# Designing a minibinder against ATP synthase subunit delta

Our target is ATP synthase subunit delta from Oribacterium.

Target sequence: MNKASSLYGKSLYDLAKEEHLEKEILEEMSCVKTLLEENPEYYSLLAEPSIPKKERLSLLDQAFATELQPYLLNFLKLLLEKGLVRGFKESYKTYKALYQEDQGIAEALVTSAVPLQEEQKSALIEKLQKLCAKTIILSEKIDPKVLGGLKVEVAGKTLDGTVSARLKEIRKTVNEVVL

Starting binder sequence: MDLSDLTPDELSLLKRILIRFFRNGGDARPTEDDIRDIRAFLSSKPPSFQRKYEIIFRIILGP

The predicted pose of the binder on its target:
Amino acid sequence: MNKASSLYGKSLYDLAKEEHLEKEILEEMSCVKTLLEENPEYYSLLAEPSIPKKERLSLLDQAFATELQPYLLNFLKLLLEKGLVRGFKESYKTYKALYQEDQGIAEALVTSAVPLQEEQKSALIEKLQKLCAKTIILSEKIDPKVLGGLKVEVAGKTLDGTVSARLKEIRKTVNEVVL
Amino acid sequence: MDLSDLTPDELSLLKRILIRFFRNGGDARPTEDDIRDIRAFLSSKPPSFQRKYEIIFRIILGP
């Protein structure tokens, strides 16, 4: 299931890129993801095999037909027809990763024992952008138990072990930010 | 990751089918050319490969 859902996401991205709609479709997929997460009963109806596909397709149209780019609406209909609607999140993750790679964007998660000041966040972003040669979107997580006071992950991988000197430099930069 | 065993041409065939539906809508049926190409693709693979990826192609082609 996940392999088919990833192929669907990559294929939608290839179409979107050909048509120059990659950002617009990503934003719409994010809205769909949120709607499905906030409305689990609706999502369950779309996935319910005992409901005829024609009626489940009508439920998609009622929610989305005037709100989505037609390529994305057709993508959702095909997921429904093939019994893959529960795979939407995997397709979204695949599409988003491809978009971010093409735009030179990486997501970073910083875990710290205490909240970082805004100047510390800005300094961390600037340092990560230099290290990765990418635009960084930073998220913050607070965990008082974090060893070393700071943990940084970029694209899901921890900056540690193989980049120890770089990690120490990042921590020093964050700690030296003064208001 | 199982898709990593497919050649670029094989992966392109699968994507072509999906993209045509996304672009045009309607029923989810492949064209006669697509069905011919998919059958040729499947028949060119050893039986162990065909079984391993049969679920992927059934999902795309339908029963």

Every structure and binding outcome we discuss is a computational prediction, not a measurement.

## p.Lys15Arg + p.Ile60Arg + p.Gly62Arg

We begin with p.Lys15Arg + p.Ile60Arg + p.Gly62Arg, predicted to be neutral relative to the starting binder. In the binder's first helix, Arg15 keeps lysine's salt bridge to target Asp14, but also its proximity to the positive target Lys10. The other two arginines find no lasting partner. The starting binder remains the current lead.

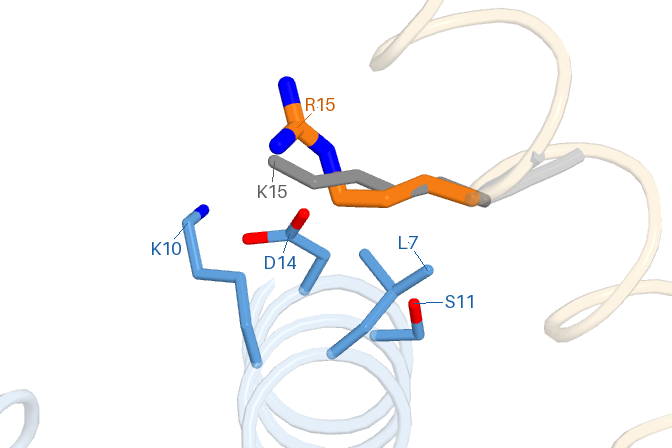
Here is p.Lys15Arg, with the old side chain gray, the new one orange, and target Leu7, Lys10, Ser11 and Asp14 blue. Here and below, any dashes link polar atoms that lie close in one sampled model; the text follows the consensus of the predictions, so the two can differ.

## p.Phe21Tyr + p.Arg23Ile + p.Ile60Asp

Next, p.Phe21Tyr + p.Arg23Ile + p.Ile60Asp is predicted to be deleterious, and the binder cannot be placed reliably. In the current lead's first helix, Phe21 rests against target Asn74 and Leu78, while Arg23 pairs with target Glu18 and Glu19. Isoleucine cannot form those salt bridges, a plausible cause, though the other substitutions may contribute.

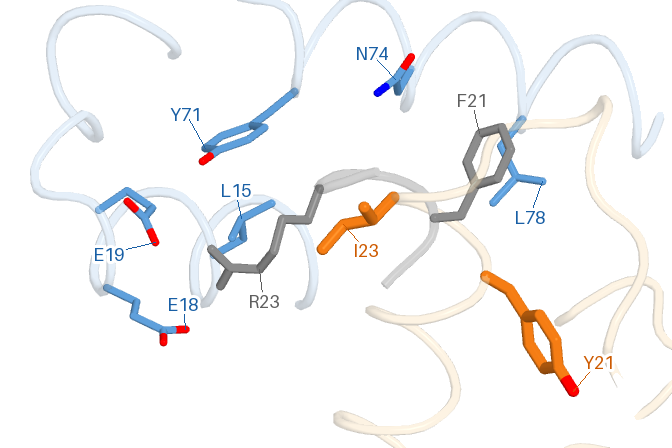
The p.Arg23Ile and p.Phe21Tyr side chains are overlaid on the earlier pose, near target Glu18, Glu19, Asn74 and Leu78.

## p.Ile38Val + p.Gly62Ser

The pair p.Ile38Val + p.Gly62Ser is predicted to be beneficial. Binder position 38, in the second helix, makes no consistent target contact before or after. Near the binder's end, Ser62 gains a backbone hydrogen bond to target Lys82, which glycine only grazed. That may secure the tail, although we cannot separate the substitutions. This design becomes the current lead.

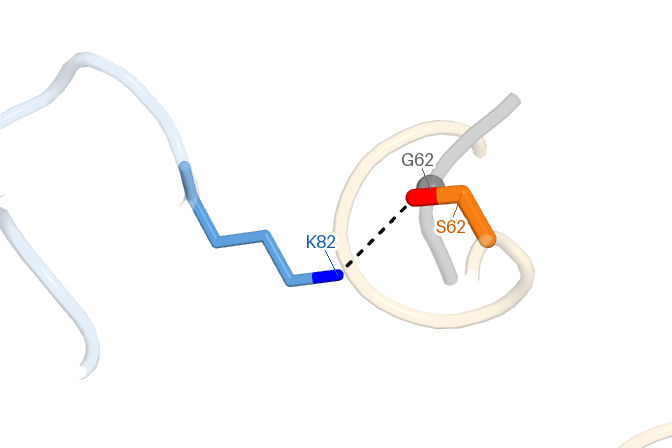
We see p.Gly62Ser beside target Lys82.

## p.Phe22Ile

On its own, p.Phe22Ile is predicted to be deleterious. Binder Phe22, in the first helix, sits among target Leu12, Leu15, Phe75 and Leu78. Isoleucine keeps these hydrophobic neighbors and adds target Tyr71, so local contacts do not explain the result. Farther away, binder Asp2 and Tyr53 lose interactions with target Lys3.

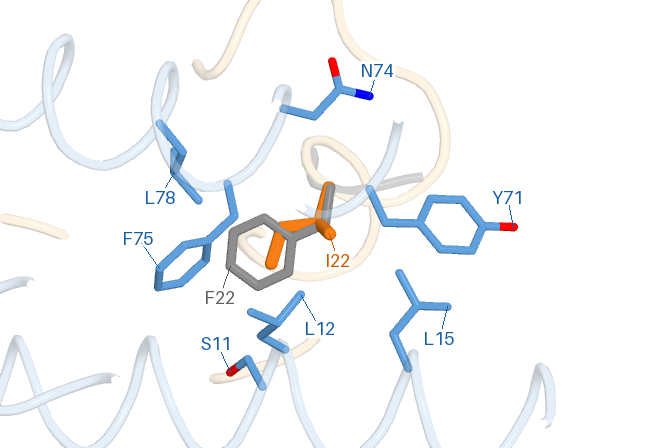
Target Leu12, Leu15, Tyr71, Phe75 and Leu78 surround p.Phe22Ile.

## p.Arg23Tyr + p.Ile59Met

Together, p.Arg23Tyr + p.Ile59Met are predicted to be strongly deleterious, leaving no trustworthy model of the complex. Tyrosine lacks the charge that binder Arg23 offers target Glu18 and Glu19. Replacing Ile59 in the third helix may also disturb its fit against target Lys82 and Leu84.

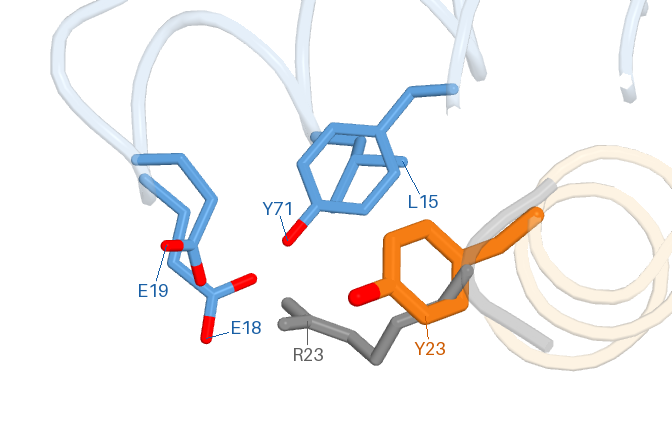
Superimposed on the earlier pose, p.Arg23Tyr appears with target Leu15, Glu18, Glu19 and Tyr71.

## p.Gly25Asn

The loop substitution p.Gly25Asn is predicted to be deleterious. Glycine only brushes target Asn74, whereas asparagine lies against it and forms a hydrogen bond, so the contacts alone would mislead us. Perhaps this loop favors a backbone shape that glycine adopts more easily.

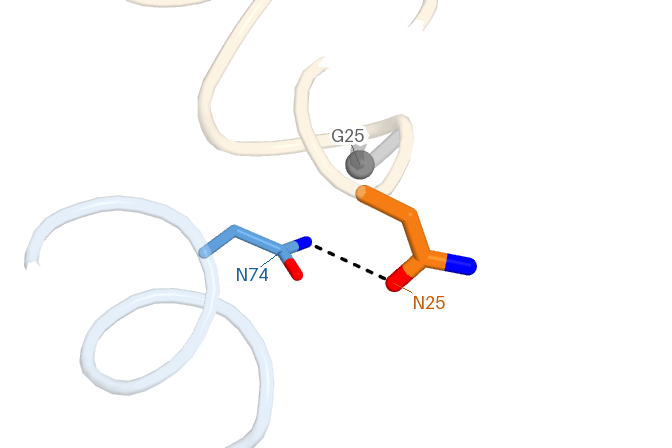
This view shows p.Gly25Asn with target Asn74.

## p.Ile56His + p.Ile59Asp

In the third helix, p.Ile56His + p.Ile59Asp is predicted to be neutral. Binder position 56 trades packing against target Lys3 and Ala4 for Tyr8 and Leu84, with a hydrogen bond to Tyr8. Binder Asp59 forms a salt bridge with target Lys82, but gives up isoleucine's packing and approaches the negative target Glu81. Gains and losses may cancel, and we keep the current lead.

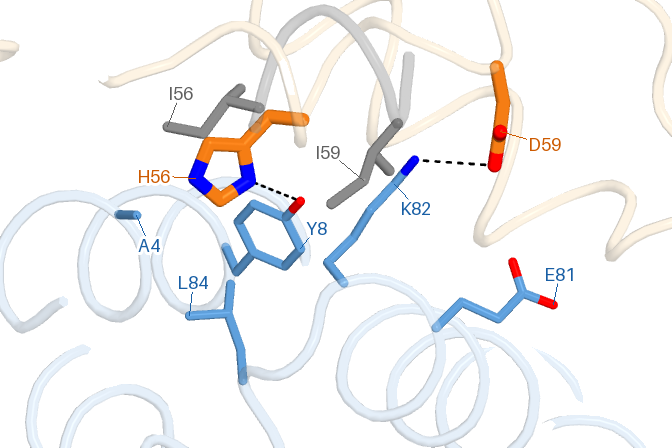
With the old binder laid onto the new pose, p.Ile56His + p.Ile59Asp appears beside target Ala4, Tyr8, Glu81, Lys82 and Leu84.

## p.Met1Ser + p.Phe22Ile

For p.Met1Ser + p.Phe22Ile, the predicted effect is neutral. Serine at the binder's tip loses methionine's packing against target Ser6. Binder Ile22 makes the same contacts as when introduced alone, and binder Ala28 now meets target Glu81. The cost of isoleucine apparently can be offset, but neither substitution is carried forward here.

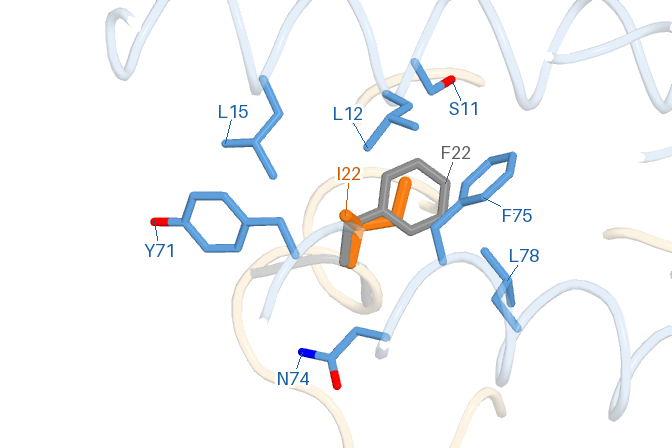
This design's p.Phe22Ile is drawn with target Leu12, Leu15, Tyr71, Asn74 and Phe75.

## p.Arg23Met

The single substitution p.Arg23Met is predicted to be strongly deleterious, with no dependable binding arrangement. Methionine could mimic arginine's long aliphatic stretch against target Leu15, but not its salt bridges to target Glu18 and Glu19. This is our clearest evidence that the charge matters, and it fits the designs carrying isoleucine or tyrosine here.

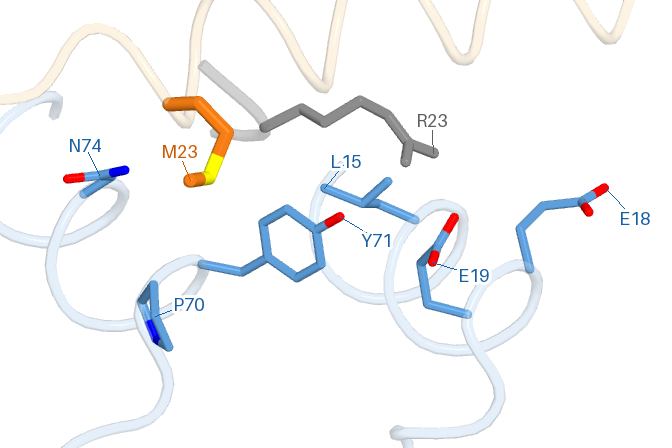
Target Leu15, Glu18, Glu19 and Tyr71 frame p.Arg23Met.

## p.Leu3Ile + p.Leu18Tyr + p.Phe22Asn

Combining p.Leu3Ile + p.Leu18Tyr + p.Phe22Asn is predicted to be strongly deleterious, and the binder's placement becomes uncertain. In the current lead, Leu3 touches target Leu7, and Leu18 nestles against target Leu7, Tyr8 and Ser11. Tyrosine may crowd that space, while binder Asn22 would bring a polar amide into a hydrophobic patch. We cannot apportion the blame.

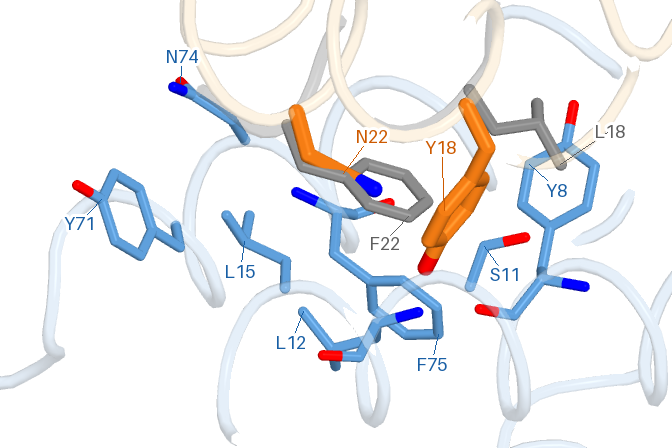
Laid onto the earlier pose, p.Phe22Asn and p.Leu18Tyr are shown with target Tyr8, Ser11, Leu12, Leu15 and Phe75.

## p.Leu18Val + p.Phe21Leu + p.Gly26Pro

Now p.Leu18Val + p.Phe21Leu + p.Gly26Pro is predicted to be beneficial. Both smaller first-helix side chains keep their partners: target Leu7, Tyr8 and Ser11 for Val18, and target Leu78 for Leu21. Binder Pro26 only skims target Glu81, but may stiffen a loop where glycine had no stable contact. Whichever is responsible, all three enter the current lead.

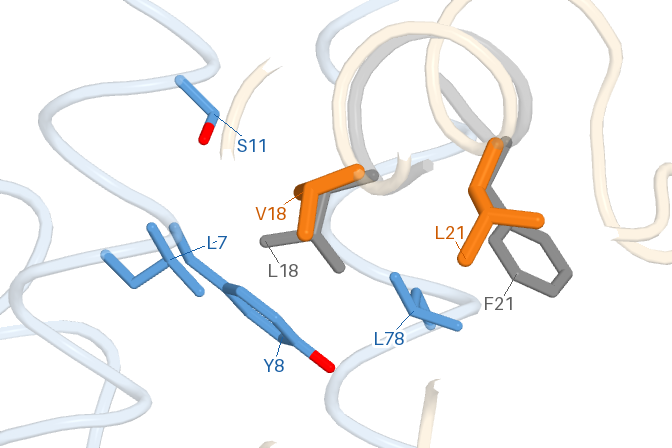
We see p.Leu18Val and p.Phe21Leu against target Leu7, Tyr8, Ser11 and Leu78.

## p.Met1Trp + p.Leu11Met + p.Phe22His

The prediction for p.Met1Trp + p.Leu11Met + p.Phe22His is strongly deleterious, and no convincing complex emerges. Beforehand, binder Met1 touches target Thr94, and binder Leu11 scarcely reaches target Leu7. Binder Phe22 is far more involved, so polar histidine in its hydrophobic site is a reasonable suspect, though untested alone.

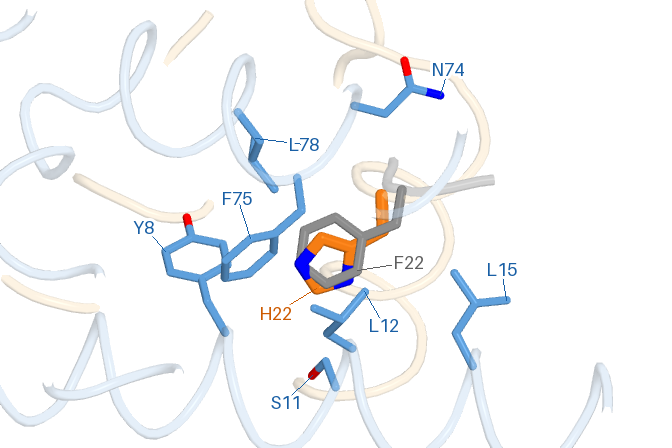
Here p.Phe22His appears among target Tyr8, Leu12, Leu15, Phe75 and Leu78.

## p.Leu14Gly + p.Leu21Met + p.Ile56Tyr

As a group, p.Leu14Gly + p.Leu21Met + p.Ile56Tyr is predicted to be strongly deleterious. Binder Gly14 loses leucine's contact with target Leu7 and may loosen the first helix. Binder Tyr56 keeps target Leu7 but leaves Lys3 and Ala4, while binder Met21 still meets target Leu78. Lost packing and a less stable helix could both contribute.

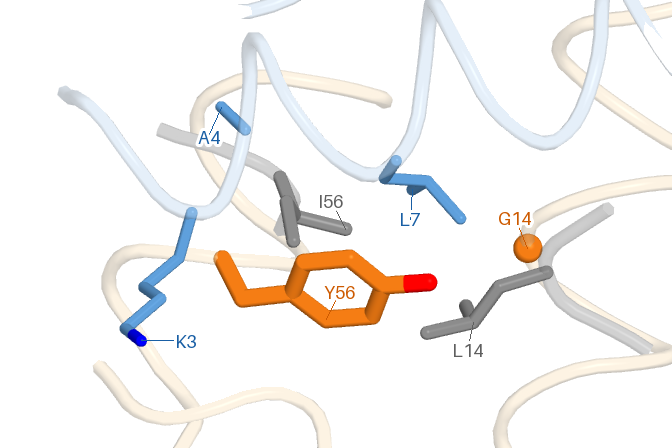
Target Lys3, Ala4 and Leu7 are drawn with p.Ile56Tyr and p.Leu14Gly.

## p.Ile56Leu

By itself, p.Ile56Leu is predicted to be beneficial. Leucine stays against target Lys3 and Ala4 but releases Leu7, which binder Ile60 now reaches. Binder Ile59 gains packing against target Ala4 and a backbone hydrogen bond to target Lys82. Leucine's shape and greater helix propensity may seat the third helix better, even though binder Asp2 loses its bonds to target Lys3. We carry Leu56 forward.

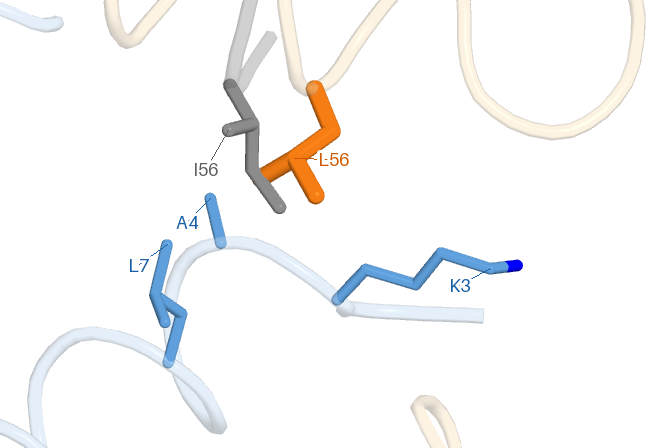
This close-up shows p.Ile56Leu with target Lys3, Ala4 and Leu7.

## p.Thr7Ser + p.Phe22Ile + p.Asn24Lys

The combination p.Thr7Ser + p.Phe22Ile + p.Asn24Lys is predicted to be beneficial and gives us a new current lead. Binder positions 7 and 24 have little or no target contact before or after. Binder Ile22 leaves target Tyr8, Ser11 and Leu78, gains Tyr71, and keeps Leu12, Leu15 and Phe75. New backbone hydrogen bonds link binder Asp27 to target Glu81 and binder Ile60 to target Lys82. No single substitution earns the credit, and the earlier results suggest that isoleucine's value depends on its surroundings.

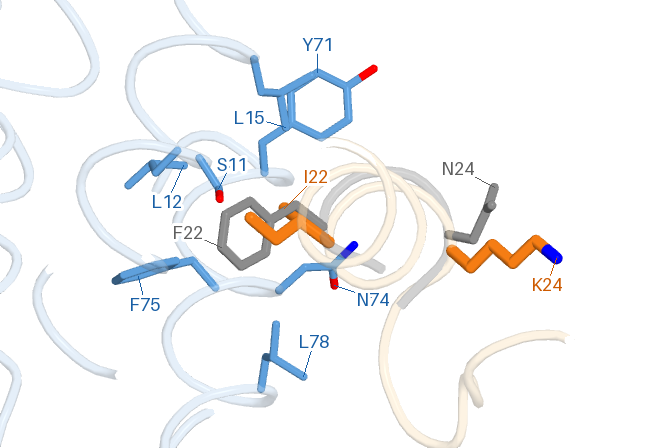
Here are p.Phe22Ile and p.Asn24Lys with target Leu12, Leu15, Tyr71, Asn74 and Phe75.

## What this target wants from a binder

That last design is the best overall, predicted to be far better than the start. It carries p.Thr7Ser + p.Leu18Val + p.Phe21Leu + p.Phe22Ile + p.Asn24Lys + p.Gly26Pro + p.Ile38Val + p.Ile56Leu + p.Gly62Ser.

Final binder sequence: MDLSDLSPDELSLLKRIVIRLIRKGPDARPTEDDIRDVRAFLSSKPPSFQRKYEILFRIILSP

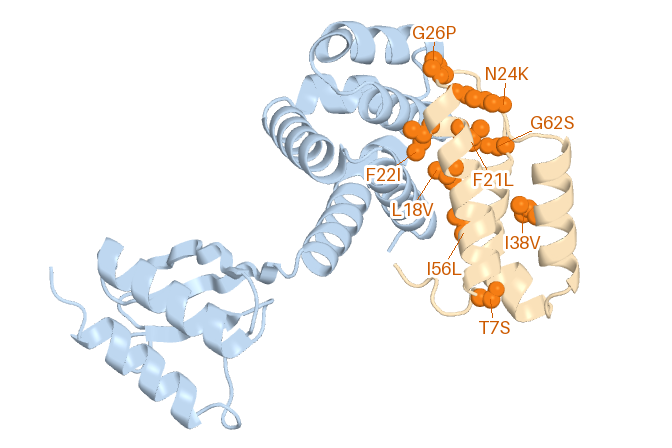
The final complex shows the target in pale blue and the binder in pale orange, with side chains that differ from the start as orange spheres.

The predictions favor a first helix with a hydrophobic face: binder Leu14 and Val18 on target Leu7, binder Ile19 on target Leu15, binder Leu21 on target Leu78, and position 22 among target Leu12, Leu15 and Phe75. Phenylalanine suits position 22, as does isoleucine in some backgrounds. Alongside that face, they favor Arg23 opposite target Glu18 and Glu19, and accept lysine or arginine at position 15 opposite target Asp14. In the third helix, they prefer Leu56 against target Lys3 and Ala4, with backbone hydrogen bonds tying the binder's end to target Lys82.

They argue against uncharged replacements for binder Arg23 and against asparagine at position 25. Less certainly, because these substitutions come in groups, they also disfavor polar residues at 22, glycine at 14, and tyrosine at 18 or 56.